# Side-chain replacements in a minibinder against a putative HAD superfamily hydrolase

The target is a putative HAD superfamily hydrolase from Thermotogae, or possibly one domain of it: MRLFIFDVGGVVAENTSVVPSISGFLGISKEEFVEIAEMDNLLALQTGRITVEEFVYVFSRKLGRPVPGKIWDMFFKPTPMEETVRIIERLRRKYRVVAGTNTIESHYEIHKSRGDYEVFDRVYASHLIGYAKPDKAFYSHILREENCCAEEAFFTDDTRKNVKAAAELGIVSYHFTDSTALEKRLREYL

The starting design is a helical minibinder of 63 residues: DEHEFDDLAYELLDEFDEAPDAEAKRAVIRRYLPRLEELARRGLTPEEMEMFEFLRATMLAHL

Structure prediction before any mutation:
Amino acid sequence: MRLFIFDVGGVVAENTSVVPSISGFLGISKEEFVEIAEMDNLLALQTGRITVEEFVYVFSRKLGRPVPGKIWDMFFKPTPMEETVRIIERLRRKYRVVAGTNTIESHYEIHKSRGDYEVFDRVYASHLIGYAKPDKAFYSHILREENCCAEEAFFTDDTRKNVKAAAELGIVSYHFTDSTALEKRLREYL
Amino acid sequence: DEHEFDDLAYELLDEFDEAPDAEAKRAVIRRYLPRLEELARRGLTPEEMEMFEFLRATMLAHL
Repeated sequence: MRLFIFDVGGVVAENTSVVPSISGFLGISKEEFVEIAEMDNLLALQTGRITVEEFVYVFSRKLGRPVPGKIWDMFFKPTPMEETVRIIERLRRKYRVVAGTNTIESHYEIHKSRGDYEVFDRVYASHLIGYAKPDKAFYSHILREENCCAEEAFFTDDTRKNVKAAAELGIVSYHFTDSTALEKRLREYL
Repeated sequence: DEHEFDDLAYELLDEFDEAPDAEAKRAVIRRYLPRLEELARRGLTPEEMEMFEFLRATMLAHL
């Protein structure tokens, strides 16, 4: 094992999923939010092909109401999952540990300004690299940048589809449920 | 206070999000909207004013 790849949202930081809160405040369902936003535009935002400003311009017009550029940020209150952070700190004493995260530019900058990413040797963010999980290109990009074989990499994420995609490439993959279970899984490396 | 609007707005949004039903959400709005309006009367930055106008219009739609 040479490389450990951690998801951020739901693994290292909680309160990172904002669509339910945004839709609830707007008075629309989560399904209506996705319909108005359109999956291609959500993916474009996540992979850095469009800006938050470009996203909200189109979204506001389809919704029929003004929506500020800060809509993505106003519900974004990430809280560190301290036990996972401690596991990462222990791993880094012997191994390279990186983040592999689906995010958008504004959330990335919030995390960065708070110091949330300092526990990692490097952060691979979807809006910067141009690919998002579960696209296999996301994982292949990290392996190339790290000069690492799939069988020498460990990946953990709370989203089953992301874990499955990594495993199909030969990455040693673990579905995150909680930090206690993760610590048991990683015992031989701690 | 240079963070006063943001702090109040985030407090409102947390309570609104946690409220279990429409009546509870309306009660949250009734507690916070006058406080936000008072801050707006004292003067907000252009960015804060844009957010305030959005919050106000959206909250009123719930009432």

The site is a largely hydrophobic patch formed by target Phe25, Leu26, Ile71, Met74 and Phe75 on helices, and Val67 and Pro68 on a loop. Target Ser21, Arg65, Lys70 and Lys77 add polar and positively charged groups. The binder meets this surface with its first and third helices.

Nothing here has been tested at the bench, so all structures and effects on binding are computed predictions. Each mutant is made from, and compared with, the best design so far, called the parent.

Mutant 1. Phe16Tyr adds a hydroxyl to a ring on the binder's first helix that rests against target Phe25. The replacement is predicted to be deleterious. The mutant cannot be placed reliably on the target, so its contacts are unknown, but the hydroxyl may be costly to bury in a nonpolar contact.

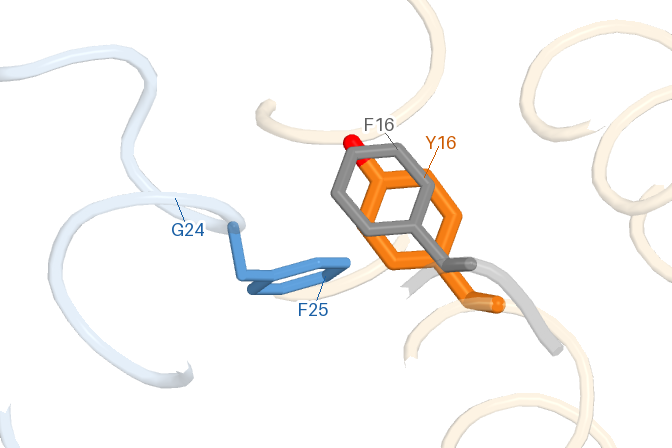
Phe16Tyr near target Gly24 and Phe25, with the old side chain in gray, the new one in orange and target residues in blue. Only one of the repeated predictions is pictured each time, with dashes for its possible hydrogen bonds; the text follows the consensus of the predictions, so the two can differ.

Mutant 2. His62Phe replaces a histidine on the third helix that hydrogen-bonds to the backbone of target Phe25. It comes out far behind in the prediction. No dependable binding arrangement emerges. Phenylalanine keeps a flat ring but lacks histidine's nitrogens, so loss of the hydrogen bond is a plausible cause.

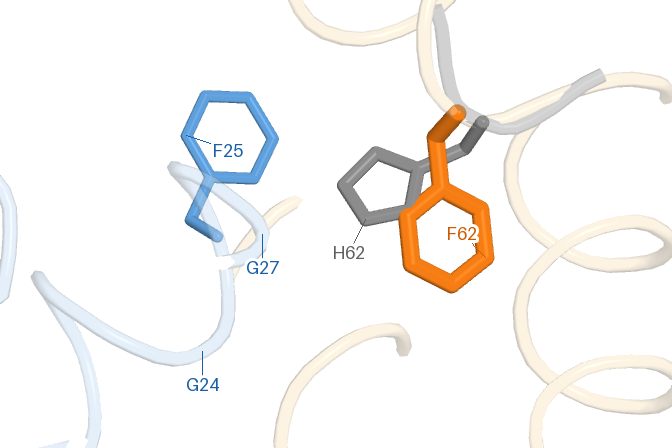
His62Phe, overlaid on the parent's pose, beside target Gly24, Phe25 and Gly27.

Mutant 3. Phe54Leu changes a binder ring that lies among target Phe25, Leu26, Val67, Pro68 and Ile71. The predicted effect is strongly deleterious. The binder's position becomes uncertain. Leucine is also hydrophobic, but probably too small and differently shaped to span the target's helices and loop as the ring does.

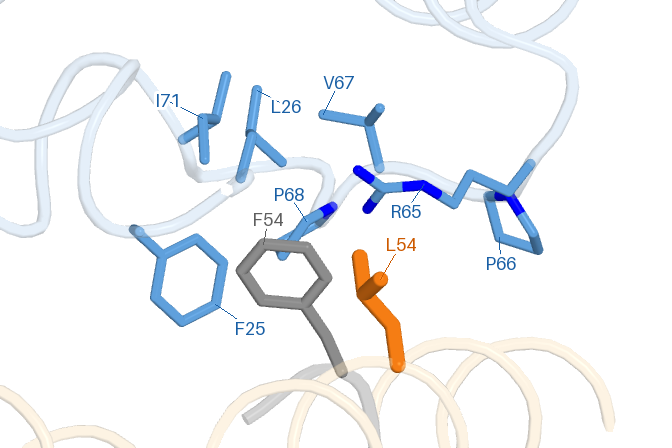
Phe54Leu among target Phe25, Leu26, Val67, Pro68 and Ile71.

Mutant 4. His62Tyr puts a phenol in place of the imidazole bonded to the backbone of target Phe25. This mutant comes out behind the parent in the prediction. Tyr62 only grazes target Gly24, and the hydrogen bond is gone. Elsewhere, binder Asp17 reaches target Phe75 and binder Glu47 pairs with target Lys70, while binder Tyr10 leaves target Lys77. Tyrosine can hydrogen-bond, but its hydroxyl likely sits too far out to stand in for histidine's nitrogen.

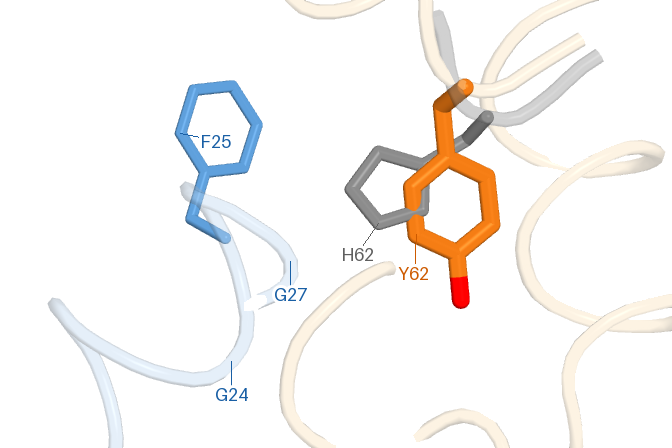
His62Tyr with target Gly24, Phe25 and Gly27.

Mutant 5. His62Gln offers a flexible amide at the same contact with the backbone of target Phe25. The change is predicted to be neutral, and the parent keeps histidine. Gln62 preserves the hydrogen bond. Glutamine places a polar group at about histidine's reach, which suggests that the bond matters more here than the ring.

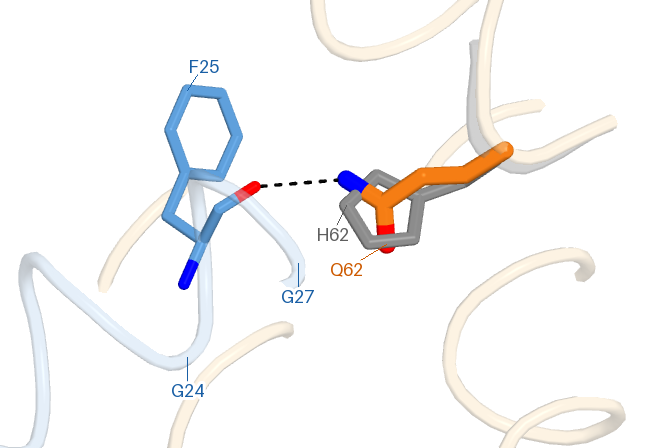
His62Gln with target Gly24, Phe25 and Gly27.

Mutant 6. Met51Gln and Leu55Ala alter the third helix, where Met51 touches target Pro68, Lys70 and Met74, and Leu55 touches target Phe25. Together they are predicted to be strongly deleterious. The modelled complex is too uncertain to read. One replacement adds polarity and the other removes bulk, so either or both could erode hydrophobic packing.

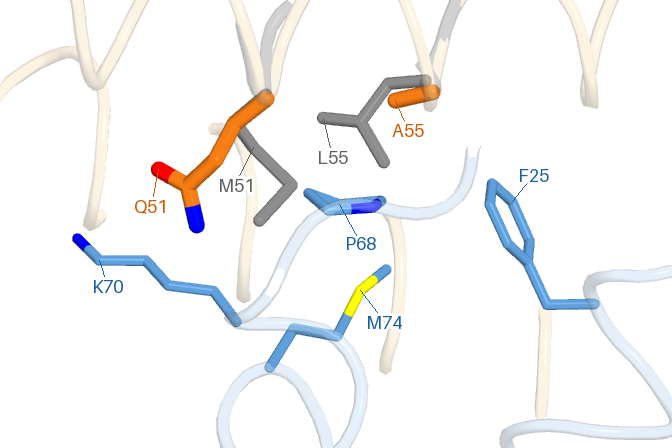
Met51Gln and Leu55Ala, overlaid on the parent's pose, with target Phe25, Pro68, Lys70 and Met74.

Mutant 7. Phe16Leu and His62Tyr change a ring that leans on target Phe25 and the histidine bonded to that residue's backbone. In the prediction, the pair falls far behind. No trustworthy placement results. His62Tyr is unfavorable alone, and the larger setback here hints that losing the ring at position 16 adds a cost.

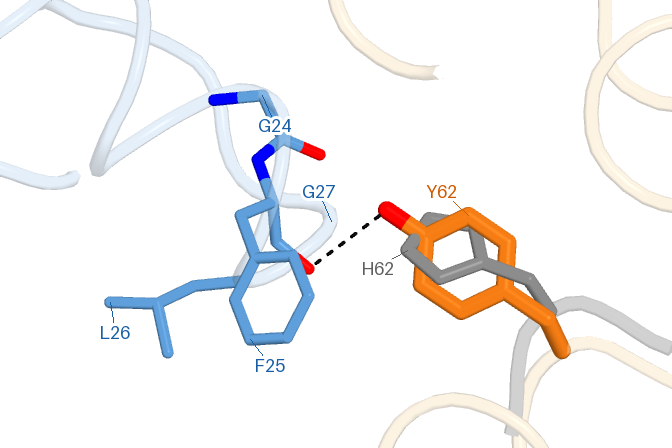
His62Tyr beside target Gly24, Phe25, Leu26 and Gly27.

Mutant 8. Phe16Ile and Phe54Leu swap rings for branched aliphatic chains. Both rings touch target Phe25, and Phe54 extends to target Leu26, Val67, Pro68 and Ile71. The combination is predicted to be highly deleterious. Its contacts cannot be assigned. Phe54Leu could account for the result by itself, so little is learned about isoleucine at position 16.

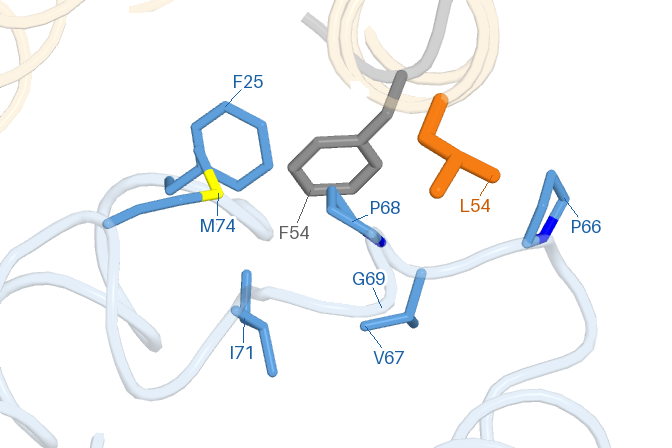
Phe54Leu with target Phe25, Val67, Pro68, Ile71 and Met74.

Mutant 9. Phe16Tyr and His62Leu alter, respectively, a packing partner and a hydrogen-bond partner of target Phe25. The prediction puts this mutant far behind the parent. The binder has no well-defined position. Leucine's side chain cannot hydrogen-bond, which may compound the penalty already seen for Phe16Tyr.

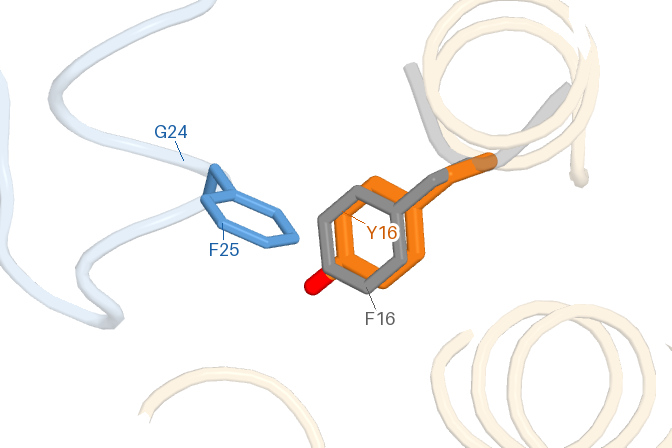
Phe16Tyr, overlaid on the parent's pose, near target Gly24 and Phe25.

Mutant 10. Leu13Ala trims a side chain on the first helix that contacts target Phe25, Met74 and Phe75. It is predicted to be strongly beneficial, and this mutant becomes the parent. Ala13 still touches Met74 and Phe75, but not Phe25. Binder Asp17 gains contact with target Phe75, and binder Leu55 with target Met74. Binder Tyr10, Glu50 and Met51 lose contact with target Lys77, Pro68 and Met74, respectively. Leucine may crowd this spot, whereas a methyl group lets the helices settle more comfortably.

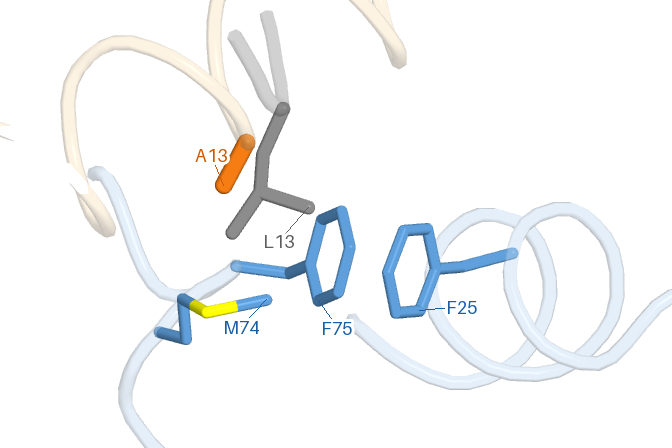
Leu13Ala facing target Phe25, Met74 and Phe75.

Mutant 11. Leu55Val shortens a side chain now touching target Phe25 and Met74, while His62Leu replaces the partner of the Phe25 backbone. The pair is predicted to be deleterious. Val55 keeps only Phe25, and Leu62 merely brushes target Phe25 and Gly27. Binder Leu12 picks up target Phe25, and binder Glu50 regains target Pro68. The lost hydrogen bond, the shorter reach or valine's poorer fit in helices could each contribute.

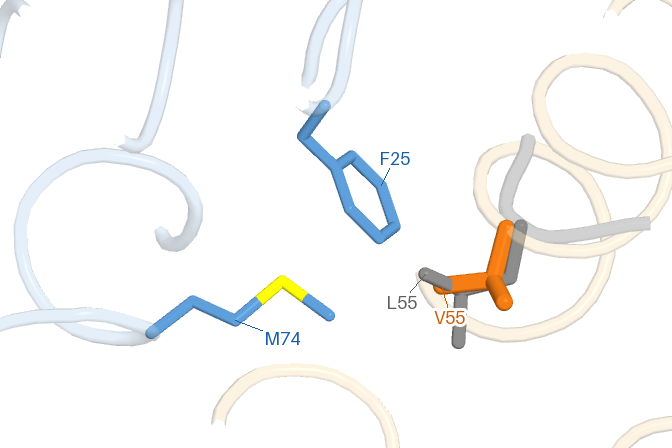
Leu55Val with target Phe25 and Met74.

Mutant 12. Tyr10Thr removes a ring lying against target Met74, and Phe54Leu removes the one amid target Phe25, Leu26, Val67, Pro68 and Ile71. This mutant comes out far behind in the prediction. Its binding geometry is unresolved. The result matches the earlier Phe54Leu mutants, leaving threonine's own effect unknown.

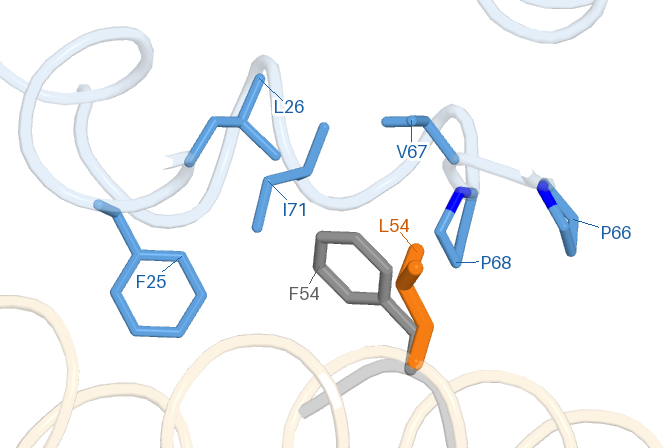
Phe54Leu, overlaid on the parent's pose, among target Phe25, Leu26, Val67, Pro68 and Ile71.

Mutant 13. Thr58Asp puts a negative charge where binder threonine touches target Phe25 and hydrogen-bonds to target Arg65. The replacement is predicted to be severely deleterious. No reliable complex is obtained. Although aspartate could in principle pair with arginine, it lacks threonine's methyl group, and stripping water from a carboxylate beside Phe25 is probably expensive.

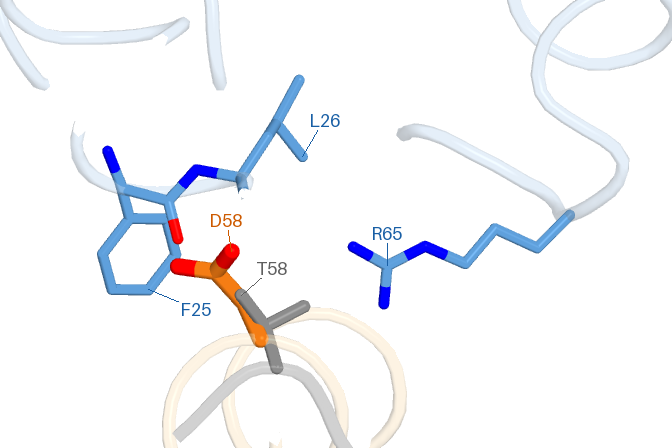
Thr58Asp, overlaid on the parent's pose, near target Phe25, Leu26 and Arg65.

Mutant 14. Asp1Ser changes the binder's first residue, which has no lasting target contact, and Ala13Leu restores leucine where alanine meets target Met74 and Phe75. The parent comes out far ahead in the prediction. Ser1 makes no steady contact either. Leu13 again reaches target Phe25, and target Met74 trades binder Leu55 for Met51. This reverses changes seen in mutant 10, pointing to bulk at position 13 as the likely cause.

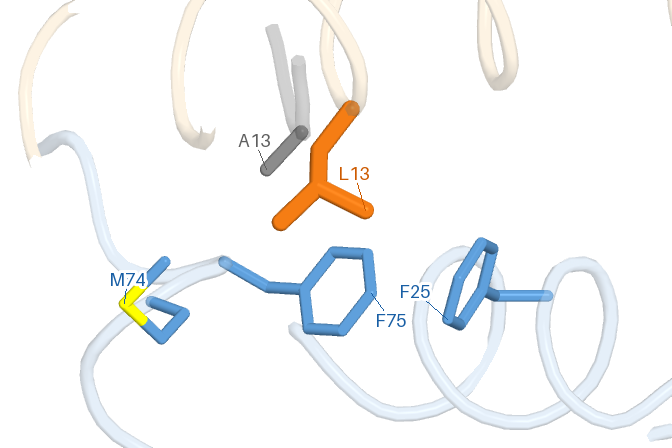
Ala13Leu facing target Phe25, Met74 and Phe75.

Mutant 15. Tyr10Lys exchanges the ring against target Met74 for a long, positively charged chain. The predicted effect is neutral, and the replacement is not carried forward. The binder shifts, with Lys10 hydrogen-bonding to target Ser21 and lying against target Phe75 and Lys77. Binder Asp6 meets target Met74, binder Asp7 forms a salt bridge with Lys77, and binder Ala13 moves from Met74 to Ser21. Binder Phe16 leaves target Phe25, and binder Asp17 loses its bond to Ser21. Gains and losses appear to cancel.

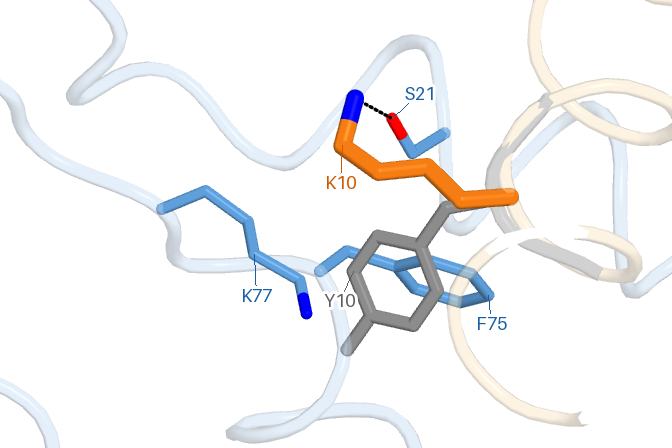
Tyr10Lys with target Ser21, Phe75 and Lys77, the parent being overlaid on the mutant's pose.

Mutant 16. Asp14Ser replaces a binder residue that lies against target Lys77 in a salt bridge, and Ala61Arg lengthens one with no steady target contact. The pair comes out ahead in the prediction, and both replacements are kept. Ser14 hardly reaches Lys77, while Arg61 lies against target Arg65 despite their like charges. Arginines can stack, but the contacts do not readily explain the gain, and neither replacement can be credited separately.

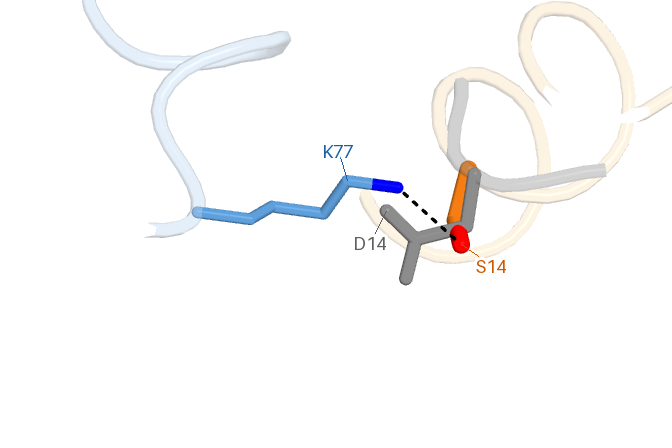
Asp14Ser beside target Lys77.

The best design overall carries Leu13Ala, Asp14Ser and Ala61Arg, has a confidently modelled interface, and comes out far ahead of the start in the prediction: DEHEFDDLAYELASEFDEAPDAEAKRAVIRRYLPRLEELARRGLTPEEMEMFEFLRATMLRHL

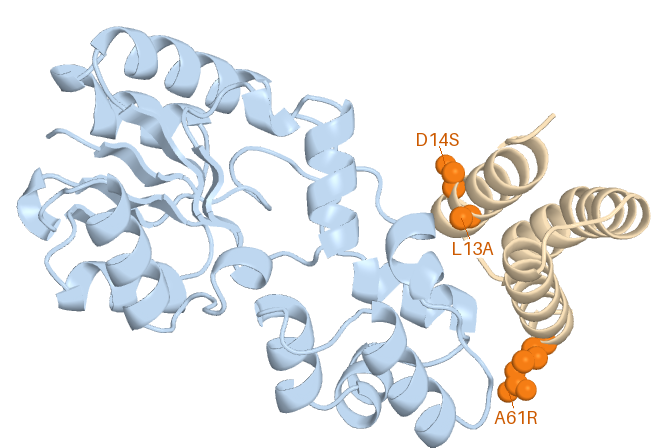
The final complex, with the target in pale blue, the binder in pale orange and the side chains changed by Leu13Ala, Asp14Ser and Ala61Arg as orange spheres.

Against this target, the predictions favor a binder that surrounds target Phe25 with largely nonpolar surface, supplied by binder Phe16, Phe54, Leu55, Thr58 and Met59. Phenylalanine is preferred to leucine at position 54 and to tyrosine at 16. Position 13, facing target Met74 and Phe75, does much better with a small alanine than with leucine. Position 62 suits a side chain that can hydrogen-bond to the Phe25 backbone, either histidine or glutamine.

Around this core, binder Met51 covers target Pro68 and Lys70, and position 10 accepts tyrosine or, with a shifted pose, lysine. The final model also links binder Asp17 to target Ser21 and binder Asp6 to target Lys70, though no mutant tests either. Ser14 and Arg61 are supported only as a pair. The predictions argue against a negative charge at position 58, phenylalanine or tyrosine at 62, and making 51 polar while shrinking 55.